Q: How does an antibody grip a site where greasy side chains lie among both positive and negative charges? That is the problem posed by this patch of helices and loops on the cyclin-dependent kinases regulatory subunit of Bicyclus anynana.

Target: MASDITHSYTYEDNEYKYMHVSVSLSLRRKIPKDRLMTETEWRFLGVMLPAGWEHYMIHRPEPHILLFRCKKNK

Starting antibody Fv: VH: EVKLVESGGGLVQPGGSLKLSCATSGFTFSSSHMYWVRQNSEKRLEWVAFITFDGELQFYADIVKGRFTISRDNAKNTLYLQMSRLKSEDTAMYYCTRGRRLYSASGGKVDAIDDWGQGTLVTVSA VL: DIQMTQTTSSLSASLGDRVTISCRASQDIYNNLNWYQQKPDGTVKLLIFYASNLHSGVPSRFSGSGSGTDYSLTISNLEQEDIATYFCQQDFQAPLTFGGGTKLEIL

This is the structural model for those sequences.
């Protein structure tokens, strides 16, 4: 299950840090179909990010790629 | 003002079934993730199941997968746990619990289990 | 799975004392650590969330500290109502897991 979650590079703009998290086929049915995941949901899925990160956008072409961001301090 | 009231516990034979209910009031049920947590006779707490606020997703502890089903009726503000093929190790006090988004002193958002009911006792005995 | 260990299962103290209850995780949980109080009547309340944040309505004599794998709950100026069992719990990853509890008794 740890190998079922892959974290991408981090990139950022003036306001946020961003990351992509890819999940395996076996986990795809545990992704809500038409809404963003809450923190509890992606923690139960197995995504291991610090507090403050959020699932912020659904990537329709590849829905197994989860798009996360975290507000930068200041 | 938040109330979580479990019911449906009782004495059952191994292999038997029970359905637990949790009636809720004092908060917006349809906006809260819900959990079942159990406490055995040795006082160990164990997470059993989790259901998302809208009921779309369910997650289970490995030891109950395939035997227990968590569900919710948002129109009735009620959480359920259907238990089947019960074993002696399922004997416990079962708690209905409510997830909440809380804010840390630094302003970050975190989810946590907040409110707990009084529990309902399930005893599985030959 | 992340195992949570509270090595002290029972603790006795006097009114007015300061007590510290320890909790260790089997791996880093990045402050995703909550503390719960279970009274003798079975009532369970959240005391501390995210390692060190005092939950609303909880007396300020409770505090949480720690990081990484090692966490502590401190109760200063112990009162009679603090007779309870205290559990740590991690919510960094599923399955959610609890420590074995530390029962606090007042002498």

A: It has to cover the nonpolar surface while leaving the charges either paired or in water. All structures and binding outcomes here are computed predictions, not assay measurements. Numbering runs sequentially along each chain, without an antibody scheme.

At the start, VH Y35, W47, F50 and F59 join VL A94 and L96 around target F44. VH D54 and E56 form salt bridges with target R35, while VH H33 and D111 hydrogen-bond to target T38 and T40, respectively. Each design is compared with the best so far, the reference.

Q: What does VL F92D, in CDR-L3, do?

A: Predicted affinity is lower. Aspartate keeps the backbone hydrogen bond to target R43 and adds a salt bridge to it, but gives up the ring's contact with target M48. The new charge pair seems not to repay the lost packing.

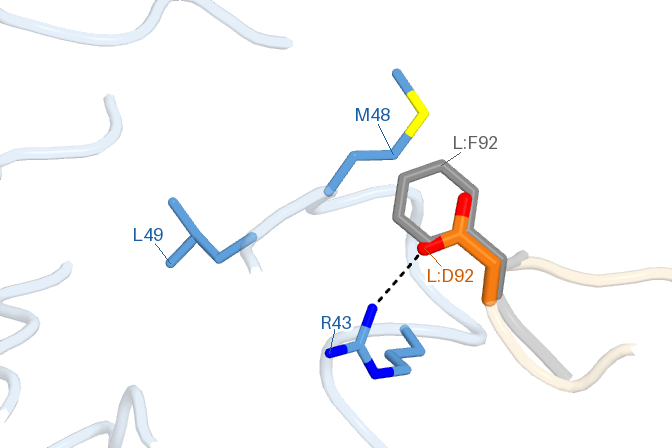
VL F92D beside target R43, M48 and L49, with the old side chain gray, the new one orange and the target's residues blue. Here and below, any dashes link polar atoms that lie close in one sampled model; the discussion ignores those that don't recur across predictions.

Q: And VH E56W, in CDR-H2?

A: Predicted binding is about the same, so the reference stays. Tryptophan still lies against target P32. It trades the salt bridge to target R35 and a hydrogen bond to the target K33 backbone for one to the target K30 backbone. Neighbouring contacts shift too, and the changes may roughly cancel.

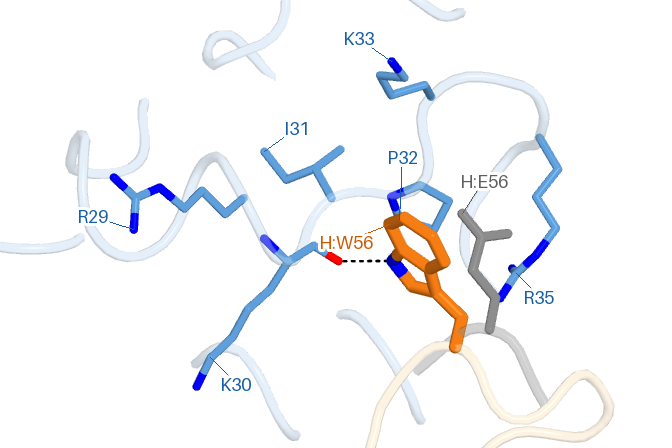
VH E56W with target K30, P32, K33 and R35.

Q: What about VL D91G, in CDR-L3?

A: It is a poorer predicted binder. Both residues only graze target R43, so their direct contacts don't explain it. Glycine may leave the loop too flexible.

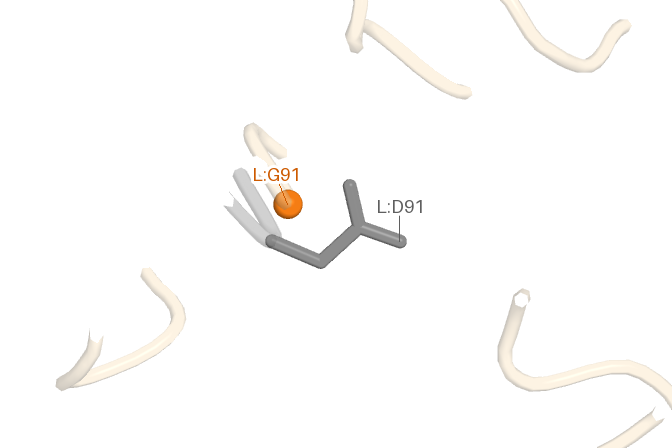
The VL D91G mutation in close-up.

Q: How does VH Q58K, in CDR-H2, fare?

A: It brings a predicted loss. Glutamine's backbone hydrogen-bonds to target K30, whereas lysine finds no lasting contact. A positive charge may be unwelcome near that target lysine.

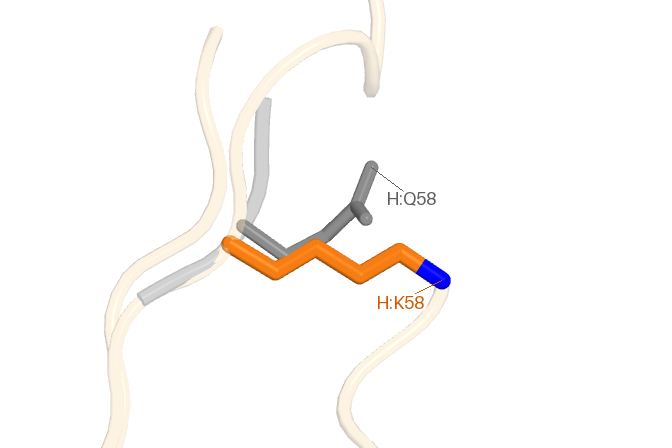
The VH Q58K mutation in close-up.

Q: And VH D54G, in the same loop?

A: Predicted affinity is lower. The salt bridge to target R35 disappears with nothing in its place, and VH E56 lets go of target P32 and K33. The aspartate probably both pairs with the arginine and steadies the loop.

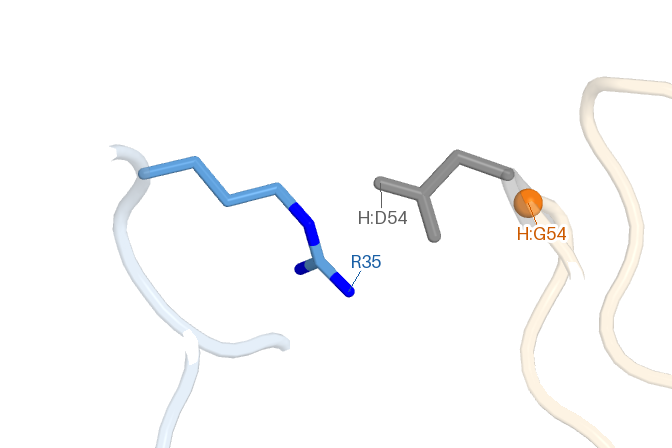
VH D54G with target R35.

Q: What happens with VL L96H, in CDR-L3?

A: This design is a poorer predicted binder. Histidine touches target F44 as leucine does, but its polar ring is probably a less suitable partner for that hydrophobic side chain.

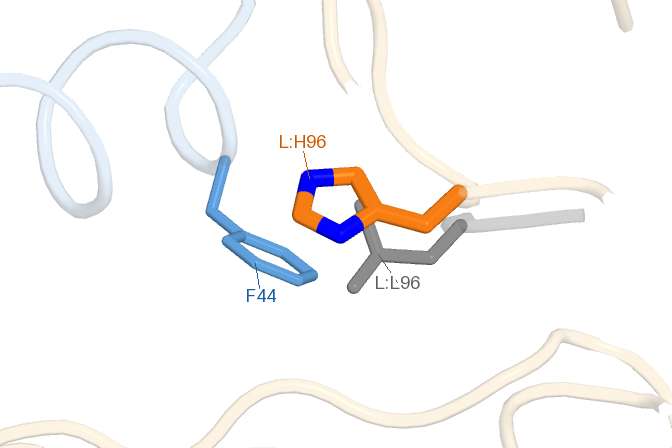
VL L96H with target F44.

Q: What about VL Y50F, in CDR-L2?

A: Predicted affinity holds level, and tyrosine stays. Either ring rests on target A51, suggesting that the hydroxyl adds little.

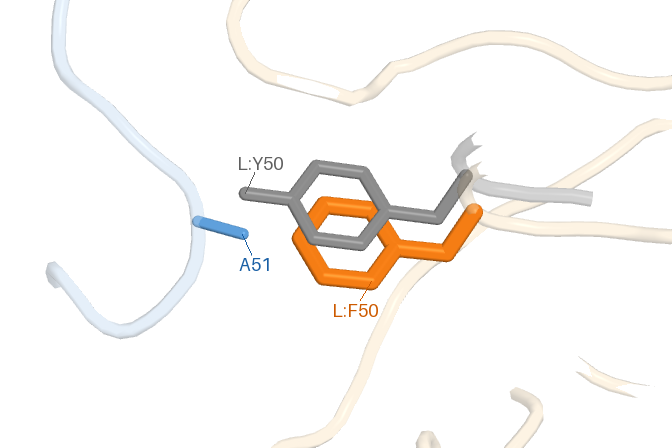
VL Y50F with target A51.

Q: And VH F50L, in CDR-H2?

A: It gives a predicted gain and becomes the reference. Leucine meets target T40 and F44, as phenylalanine does. Around it, VH L57 reaches target E41 and VH F59 reaches target L45, while VH E56 loses its hold on target P32, K33 and R35. VH D54 also ends up near the like charge of target E41. The smaller side chain may let the surfaces settle together well enough to outweigh those costs.

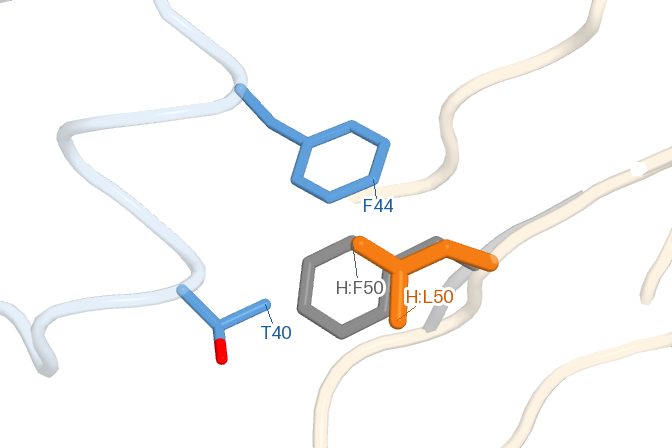
VH F50L with target T40 and F44.

Q: What does VL F92Y do on that background?

A: There is no clear predicted change, so phenylalanine stays. Tyrosine preserves both the backbone hydrogen bond to target R43 and the contact with target M48. Taken with the aspartate design, this suggests that the ring is what counts.

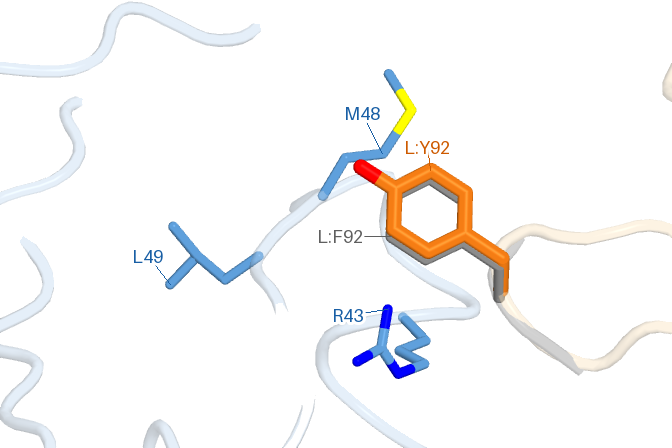
VL F92Y with target R43, M48 and L49.

Q: How about VH L50Y?

A: Predicted affinity is far lower. Leucine fits against target T40 and F44, but with tyrosine the complex cannot be placed reliably, so there are no new contacts to read. The order of leucine, then phenylalanine, then tyrosine suggests a tight space with little tolerance for bulk or a buried hydroxyl.

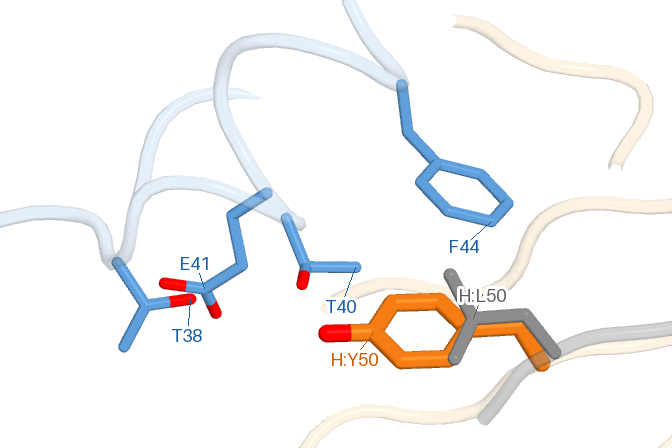
VH L50Y with target T38, T40, E41 and F44.

Q: And VH Y35L, in CDR-H1, together with VL D91I?

A: The pair causes a large predicted loss, with no dependable binding arrangement. In the reference, VH Y35 borders target F44 and VL D91 only brushes target R43. Losing the ring could open the pocket, and losing the aspartate could disturb CDR-L3, but the two effects cannot be separated.

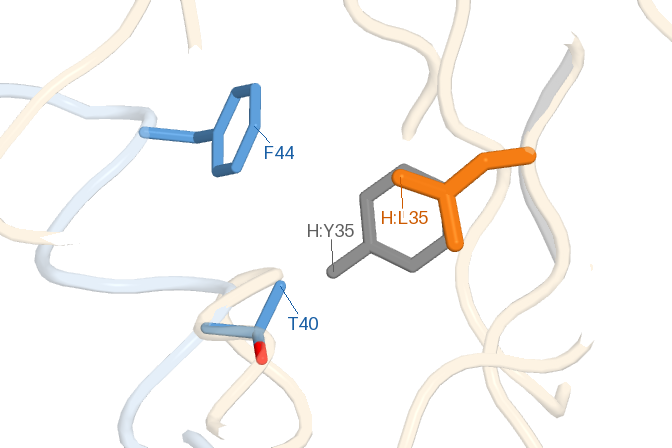
VH Y35L, laid onto the reference's pose, with target T40 and F44.

Q: What does VH V110I, in CDR-H3, do?

A: It leaves predicted binding essentially unchanged and is not kept. Both side chains merely skim target E39 and A51, so the extra carbon seems to find little to cover.

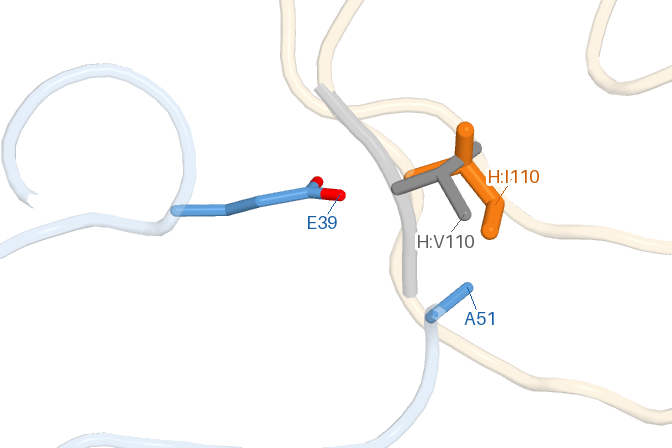
VH V110I with target E39 and A51.

Q: And VH F59R, in CDR-H2?

A: That is a much poorer predicted binder. Phenylalanine covers target F44 and L45, while arginine retains only F44. Putting a charge on this greasy patch, near target K30, is probably costly.

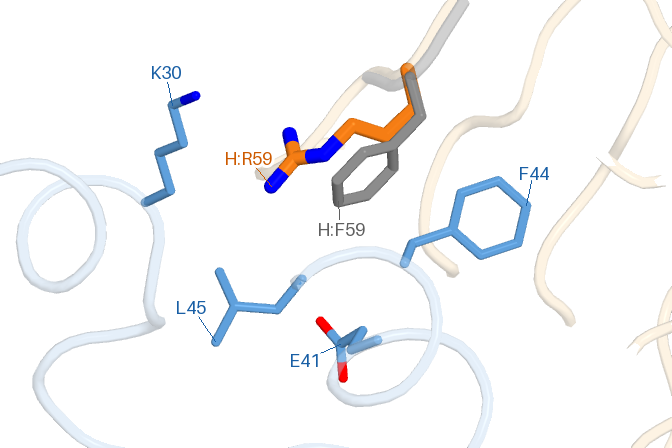
VH F59R with target K30, E41, F44 and L45.

Q: What happens with VH E56F?

A: Predicted affinity is higher, and this becomes the reference. With VH L50 in place, the glutamate hardly reaches target R35. Phenylalanine instead lies along target K30, I31 and P32, although VH L57 loses touch with target P32 and E41. An underused charge seems to be exchanged for useful packing. The earlier tryptophan replaces a glutamate that still has its salt bridge, so either background or ring shape could explain the difference.

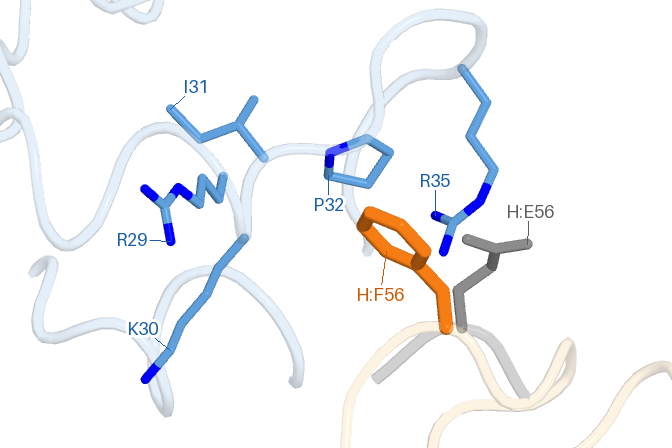
VH E56F with target K30, I31, P32 and R35.

Q: How about VH F53Y, in CDR-H2, with VH G108I, in CDR-H3?

A: Together they make a better predicted binder, and both are kept. Tyrosine maintains the ring's contact with target R35 and adds a hydrogen bond to it. Isoleucine reaches target A51, where glycine has no stable contact. Either or both could supply the gain.

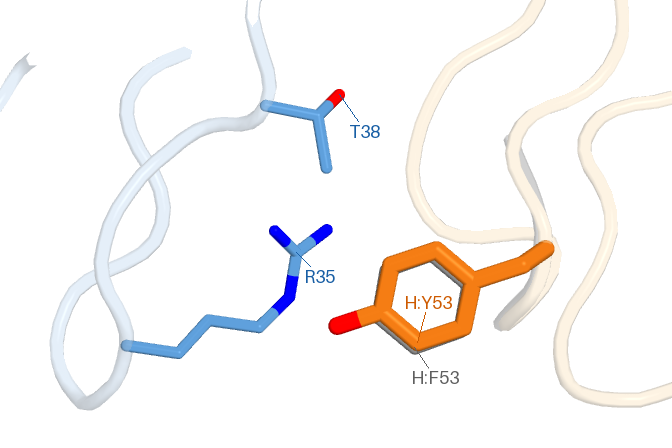
VH F53Y with target R35 and T38.

Q: Which design is best overall?

A: The one carrying VH F50L, F53Y, E56F and G108I, with VL unchanged: VH: EVKLVESGGGLVQPGGSLKLSCATSGFTFSSSHMYWVRQNSEKRLEWVALITYDGFLQFYADIVKGRFTISRDNAKNTLYLQMSRLKSEDTAMYYCTRGRRLYSASGIKVDAIDDWGQGTLVTVSA VL: DIQMTQTTSSLSASLGDRVTISCRASQDIYNNLNWYQQKPDGTVKLLIFYASNLHSGVPSRFSGSGSGTDYSLTISNLEQEDIATYFCQQDFQAPLTFGGGTKLEIL

Its predicted affinity is far higher than the starting design's. The interface is confidently modelled and also includes a salt bridge from VH K109 to target E54.

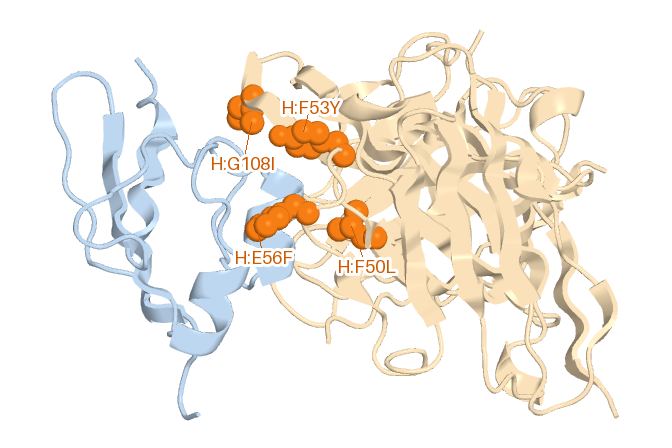
The whole final complex, with the target pale blue, the binder pale orange and the side chains that differ from the start as orange spheres.

Q: So what does this target want from a binder?

A: The predictions favor a snug, largely nonpolar pocket around target F44, with leucine at VH 50 and VL 96, phenylalanine at VH 59, and VH Y35 and W47 left in place. They favor aspartate at VH 54 to pair with target R35, phenylalanine at VH 56 along target K30 to P32, and an aromatic ring at VL 92 against target M48. VH Y53 and I108 are favored as a pair, and VH H33 and D111 supply hydrogen bonds in both the starting and final models.

They disfavor tyrosine at VH 50, histidine or arginine at the pocket positions tried, lysine at VH 58, glycine at VH 54 or VL 91, and trading the VL 92 ring for a salt bridge.